The target is the YTH domain of the 30-kDa cleavage and polyadenylation specificity factor 30 from Arabidopsis thaliana.

Target sequence: NRYFVVKSNNRENFELSVQQGVWATQRSNEAKLNEAFDSVENVILIFSVNRTRHFQGCAKMTSRIGGYIGGGNWKHEHGTAQYGRNFSVKWLKLCELSFHKTRNLRNPYNENLPVKISRDCQELEPSVGEQLASLL

Starting minibinder: QDPDGDIVVRTFLEYLIEEYGGPEDRPNYERIARRIMRRSIARGDSPRELLRRLADQFGVDEESFRELWPKIRRRLRRARQ

Here is the predicted structure of the unmutated complex.
Amino acid sequence: NRYFVVKSNNRENFELSVQQGVWATQRSNEAKLNEAFDSVENVILIFSVNRTRHFQGCAKMTSRIGGYIGGGNWKHEHGTAQYGRNFSVKWLKLCELSFHKTRNLRNPYNENLPVKISRDCQELEPSVGEQLASLL
Amino acid sequence: QDPDGDIVVRTFLEYLIEEYGGPEDRPNYERIARRIMRRSIARGDSPRELLRRLADQFGVDEESFRELWPKIRRRLRRARQ
Repeated sequence: NRYFVVKSNNRENFELSVQQGVWATQRSNEAKLNEAFDSVENVILIFSVNRTRHFQGCAKMTSRIGGYIGGGNWKHEHGTAQYGRNFSVKWLKLCELSFHKTRNLRNPYNENLPVKISRDCQELEPSVGEQLASLL
Repeated sequence: QDPDGDIVVRTFLEYLIEEYGGPEDRPNYERIARRIMRRSIARGDSPRELLRRLADQFGVDEESFRELWPKIRRRLRRARQ
């Protein structure tokens, strides 16, 4: 498995993803997610809605990014980059996991910073990703 | 050597500790932030551009950036007095 932290700008987009089984990230992140999708059977996306200081769940990436997939009428926040192309996801868990409960998990792929300190599409070292997912 | 950059970094680190806790992580946050500051100075970045780079590295969202920048701008102005 490979694990990535994914940041949603708002709760509306997170909820839309859960309802429709789609997601979109910034175009600058698409190549790294596609590389991961091609390399392993399971790419797991661990979601946090910005400013909630919680993780809200995880989904499995189920298609490459690059084709047309409908849905995802995303709400755009002022000052943020435009969304890239939609891709399909299968939601696995829904929760509200406080960042406080993850305080001891550190990501070697991000200079050993705590997992709560992650940019959008930050990859987690696989054992750290598995531990974070198990807490969801 | 750059008092403006120092104000940006110190204010940003206060924000990280206040919002995310973990004062034991401050030395690591500071090492990374000061490396970003040195590179930013070499590029000729403004204080606002430096804050953007810090926010990107540490995963700070746009709304938080918009709240923090006015605080930093006020501190920069006060330092000139």

Every structure and effect on binding below is a model's prediction, presumably a reasonable guess, and none has been measured.

## Variant 1: D56Y

What happens when D56Y puts a tyrosine in place of an aspartate on the binder's third helix?

Result: Predicted affinity increases. D56 only grazes the target's R119, whereas Y56 lies against it and forms a hydrogen bond. An aromatic ring offers arginine a broad surface, which may be worth more here than a poorly placed negative charge. The gain comes even though binder R31 loses its salt bridge to target E111 and binder Q57 its hydrogen bond to R119. D56Y enters the working design.

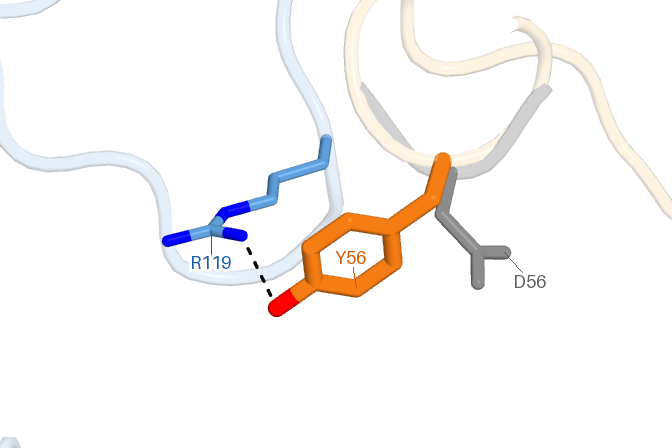
D56Y beside target R119, with the old side chain in gray, the new one in orange and the target in blue. Each close-up shows one of several predicted models, with close polar atoms joined by dashes; some don't hold up in repeat predictions, and the text doesn't count them.

## Variant 2: D25M

How does the second helix respond to D25M, which trades an acid for a hydrophobic side chain?

Result: The calculation strongly disfavors it. D25 forms a salt bridge with target R106 and rests against target P114. With methionine, the model cannot place the binder reliably, so there are no new contacts to inspect. The charge pair plausibly helps anchor this helix, and D25 stays.

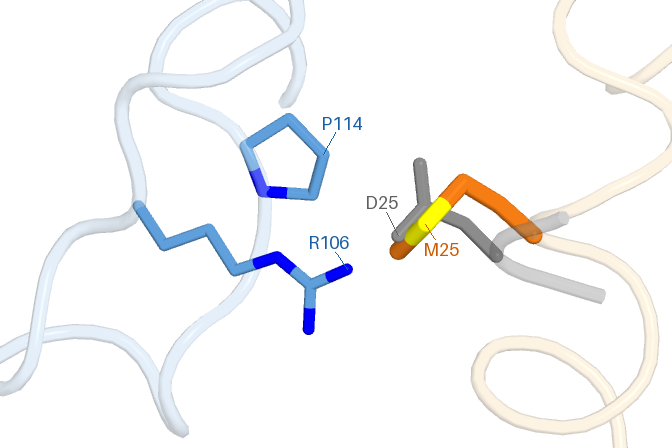
D25M with target R106 and P114.

## Variant 3: Q57H

What does Q57H do, next door to the new tyrosine?

Result: Predicted affinity is about the same. In the working design, Q57 hydrogen-bonds to target N110, and histidine bonds to target E111 instead. Binder D61 gains a salt bridge to target R51, while Y56 loses its hydrogen bond to target R119. These exchanges seem to cancel, and the mutation is not kept.

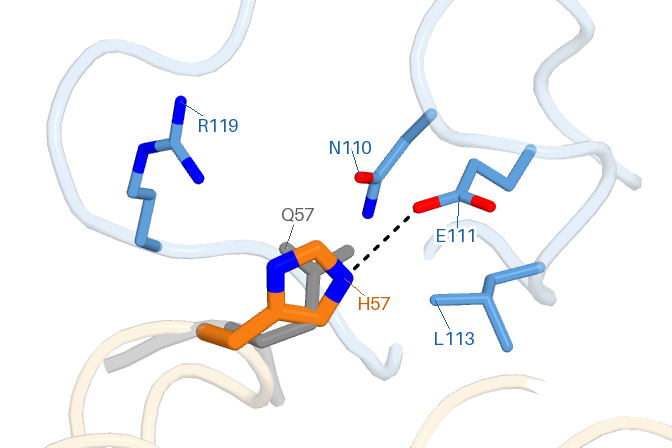
Q57H among target N110, E111, L113 and R119.

## Variant 4: E63Q

What comes of removing a negative charge from the fourth helix with E63Q?

Result: The calculation has no clear preference. Glutamine keeps the glutamate's close contact with target R51 but gives up the salt bridge. Elsewhere, binder E19 loses its salt bridge to target R53, and binder I32 its contact with target E111. R51 has other partners on the binder, including E67, which may make this charge dispensable. The working design is unchanged.

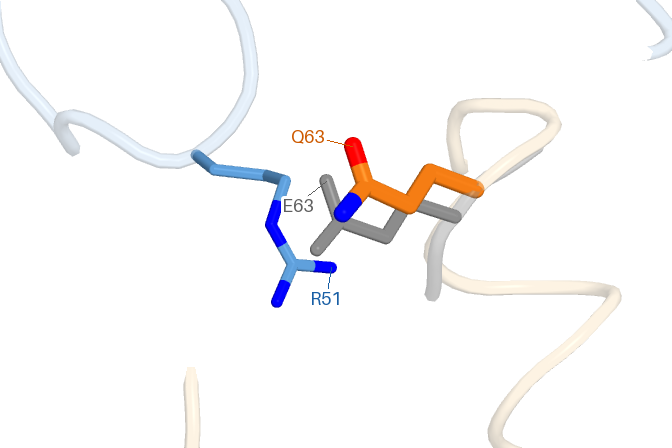
E63Q next to target R51.

## Variant 5: I32V

Does it matter if I32V shortens a side chain on the second helix by one carbon?

Result: Predicted affinity hardly moves. I32 touches target E111 and L113, while valine reaches only E111. The contact with L113 therefore appears inessential, at least when the replacement is small and nonpolar. I32 is retained.

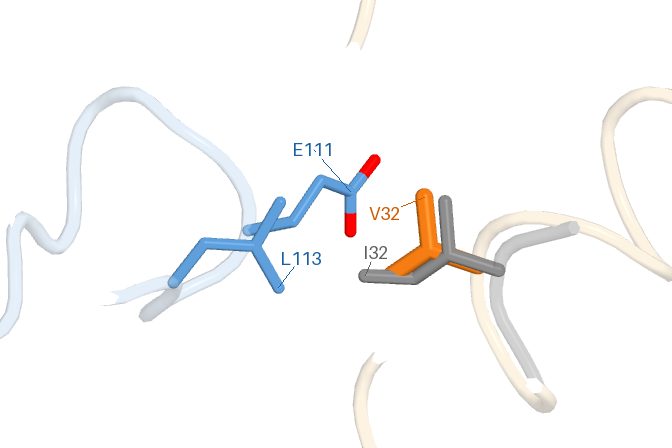
I32V with target E111 and L113.

## Variant 6: Q57R

How does a positive charge on the third helix, introduced by Q57R, fare?

Result: The calculation favors it. Arginine preserves the glutamine's hydrogen bond to target N110 and adds a salt bridge to target E111, although a backbone hydrogen bond between binder E19 and target R53 disappears. Glutamine and histidine each engage only one of these loop residues, so arginine's ability to reach both, with a complementary charge, is the likely advantage. Q57R joins D56Y in the working design.

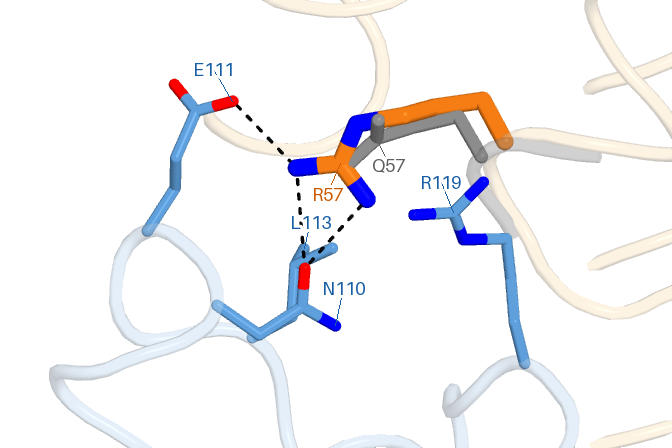
Q57R among target N110, E111, L113 and R119.

## Variant 7: R57L

What if R57L makes that same position hydrophobic?

Result: Predicted affinity decreases sharply. Leucine cannot reproduce arginine's bonds to target N110 and E111, and it merely brushes target R119. The binder also loses the hydrogen bond from Y56 to R119, along with the contacts of F58 with target L113 and R66 with target H78. Together with the earlier variants, this suggests that position 57 needs a polar group that reaches the target loop. R57 stays.

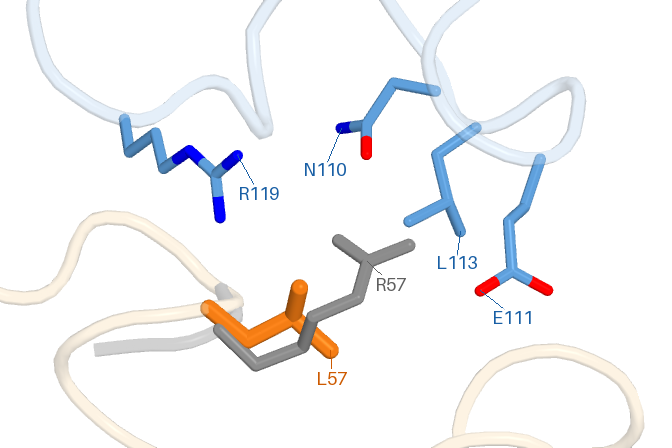
R57L with target N110, E111, L113 and R119.

## Variant 8: L13A, Y15F and Y56D

What is the effect of combining L13A and Y15F on the first helix with Y56D, a return to the original aspartate?

Result: The combination is heavily disfavored by the calculation. D56 gives up the tyrosine's hydrogen bond and snug fit with target R119, and binder R66 loses its packing against target H78. Positions 13 and 15 have no persistent contact with the target before or after. Undoing the first variant probably accounts for some of the drop, and shrinking L13 might weaken the binder's own fold, but the contributions cannot be separated. None of these mutations is kept.

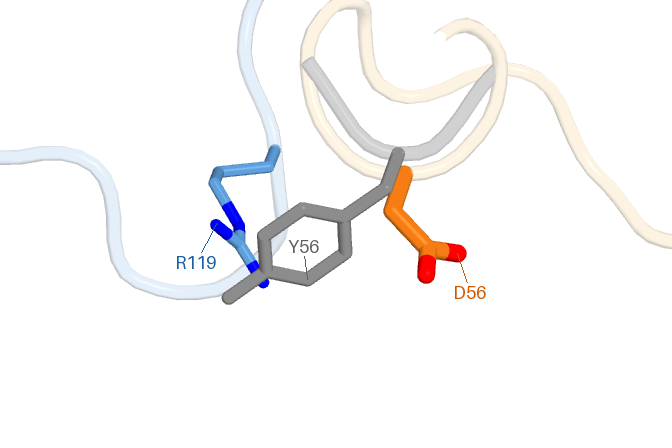
Y56D beside target R119.

## Variant 9: Y20A, N28Q and Y56D

How does Y56D fare in different company, with Y20A on the first helix and N28Q on the second?

Result: Predicted affinity decreases. Alanine keeps the backbone hydrogen bond to target K116 but loses Y20's hydrophobic contacts with target F99 and I117. D56 again scarcely reaches target R119, and the binder's D25 and R66 no longer lean on target P114 and H78, respectively.

Q28, meanwhile, retains N28's hydrogen bond to the backbone of target E111, adds one to target R106 and touches target L113. That might offset some of the losses, but N28Q is not tested alone. The working design stands.

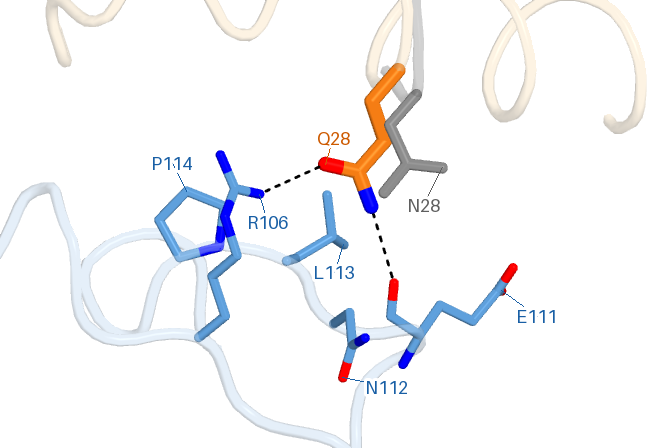
N28Q amid target R106, E111, N112, L113 and P114.

## Variant 10: L16M

What changes when L16M gives the first helix a more flexible hydrophobic residue?

Result: The calculation rates it about level with the working design. Leucine and methionine both sit against target I117, so either seems to supply enough nonpolar surface. Binder E19 regains its backbone hydrogen bond with target R53, while binder R66 loses its packing against target H78. L16 remains.

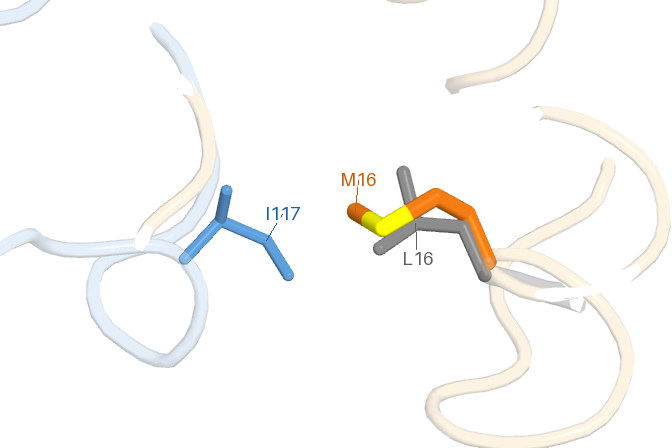
L16M next to target I117.

## Variant 11: Y20T, N28Y and D61H

What do Y20T and N28Y do together with D61H, in the loop before the binder's fourth helix?

Result: Predicted affinity falls steeply. T20 contacts target K116 and I117 but, unlike tyrosine, misses target F99. Y28 keeps the bond to the target's E111 backbone and extends to N112 and L113, while H61 touches target N50 and R51 as D61 does.

New backbone hydrogen bonds form around the end of the first helix, but the binder loses D25's contact with target P114, I32's with target E111 and Y56's hydrogen bond to target R119. Uncovering F99, crowding the loop near L113 or removing an acid near R51 could each contribute. New contacts alone do not ensure a better prediction, and the variant is set aside.

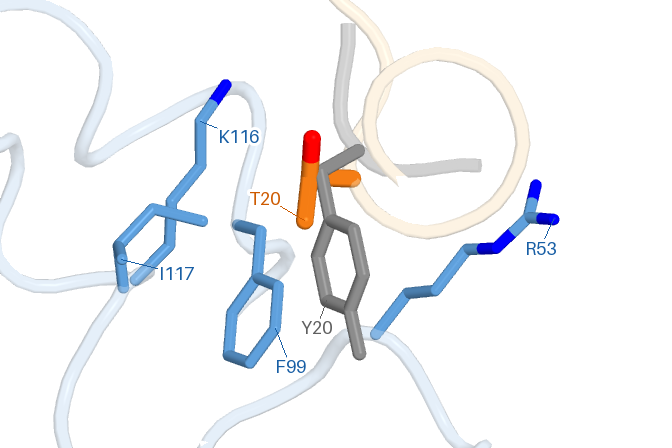
Y20T with target R53, F99, K116 and I117.

## Variant 12: E67K

What follows when E67K reverses a charge on the fourth helix?

Result: Predicted affinity is essentially unchanged. E67's salt bridge to target R51 disappears, and lysine finds no lasting partner. Binder S64 also loses its hydrogen bond to R51 and R66 its packing against target H78, while E19 gains a backbone hydrogen bond with target R53. The contacts do not explain why this costs so little. The working design keeps E67.

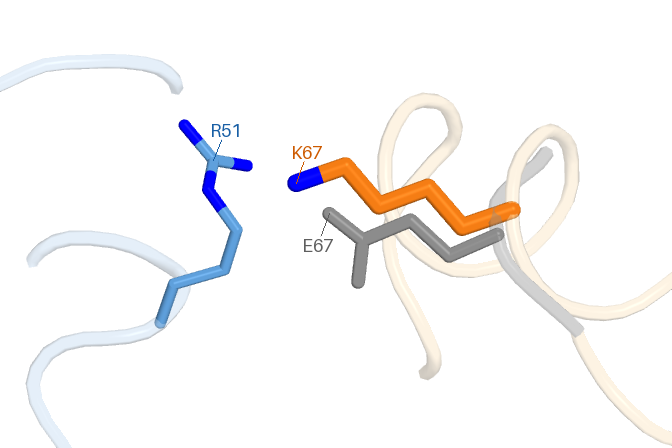
E67K beside target R51.

## Variant 13: Y20M, R26L and E63Q

How does the binder fare with Y20M, R26L on the second helix, and another try of E63Q?

Result: The calculation slightly favors this set. Methionine preserves the tyrosine's contacts with target F99 and I117 and the backbone hydrogen bond to target K116, and now also nestles against K116. Neither residue at position 26 steadily touches the target, and Q63 again meets target R51 without a salt bridge. Binder E19 gains its backbone bond with target R53, and R66 loses its packing against target H78.

Methionine's fit is a plausible source of the small gain, but no variant isolates it. All three mutations enter the working design.

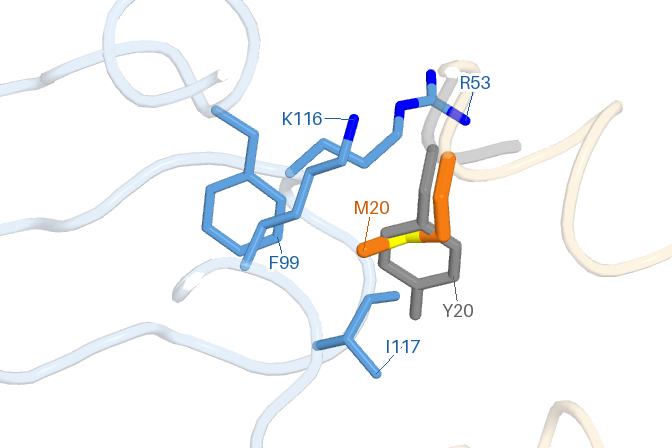
Y20M with target R53, F99, K116 and I117.

## Variant 14: I32R

What happens when I32R places another arginine near the target's E111?

Result: There is a large decrease in predicted affinity. R32 keeps the contact with E111 and adds a salt bridge and a hydrogen bond to its backbone, but loses target L113. Binder R31 loses its own salt bridge to E111, R57 its hydrogen bond to target N110 and D25 its contact with target P114. Gains elsewhere, including a salt bridge from binder E24 to target R103, do not compensate.

Valine also gives up L113 at little cost, so the likelier problem is a bulky, charged residue competing with the arginines already around E111. I32 stays.

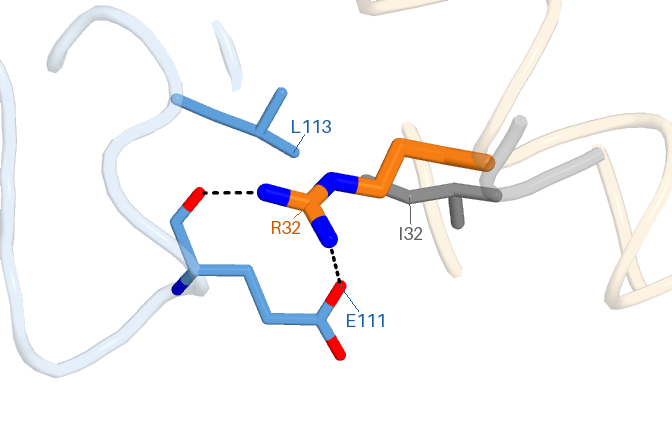
I32R with target E111 and L113.

## The final design

The best design overall is variant 13, which carries Y20M, R26L, D56Y, Q57R and E63Q. The calculation favors it by a wide margin over the start and models its interface with confidence.

Final sequence: QDPDGDIVVRTFLEYLIEEMGGPEDLPNYERIARRIMRRSIARGDSPRELLRRLAYRFGVDEQSFRELWPKIRRRLRRARQ

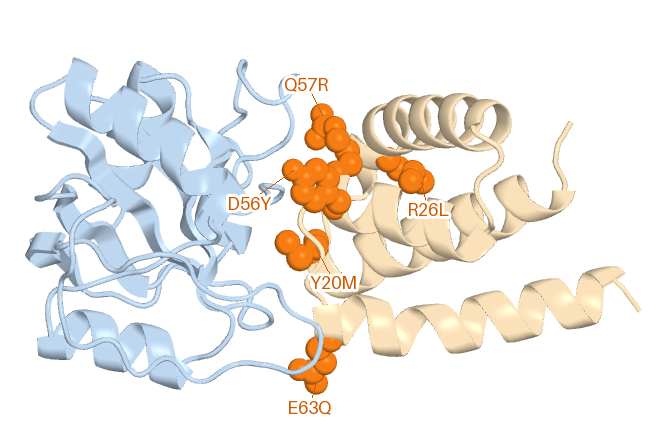
The final complex, with the target in pale blue, the binder in pale orange and side chains that differ from the start as orange spheres.

## What this target wants

The predictions most clearly favor a tyrosine at binder position 56 against target R119, an arginine at 57 spanning target N110 and E111, and an aspartate at 25 paired with target R106. They also prefer a compact hydrophobic residue at 32. Leucine or methionine at 16 suits target I117, and tyrosine or methionine at 20 reaches both I117 and F99, though the evidence at 20 comes only from combined mutations. Near target R51, the calculation tolerates losing the acid at either 63 or 67.

The predictions argue against hydrophobic replacements at 25 or 57, a return to aspartate at 56 and, more tentatively, short side chains at 20. They also disfavor arginine at 32, where a new salt bridge appears to come at the expense of contacts already in place.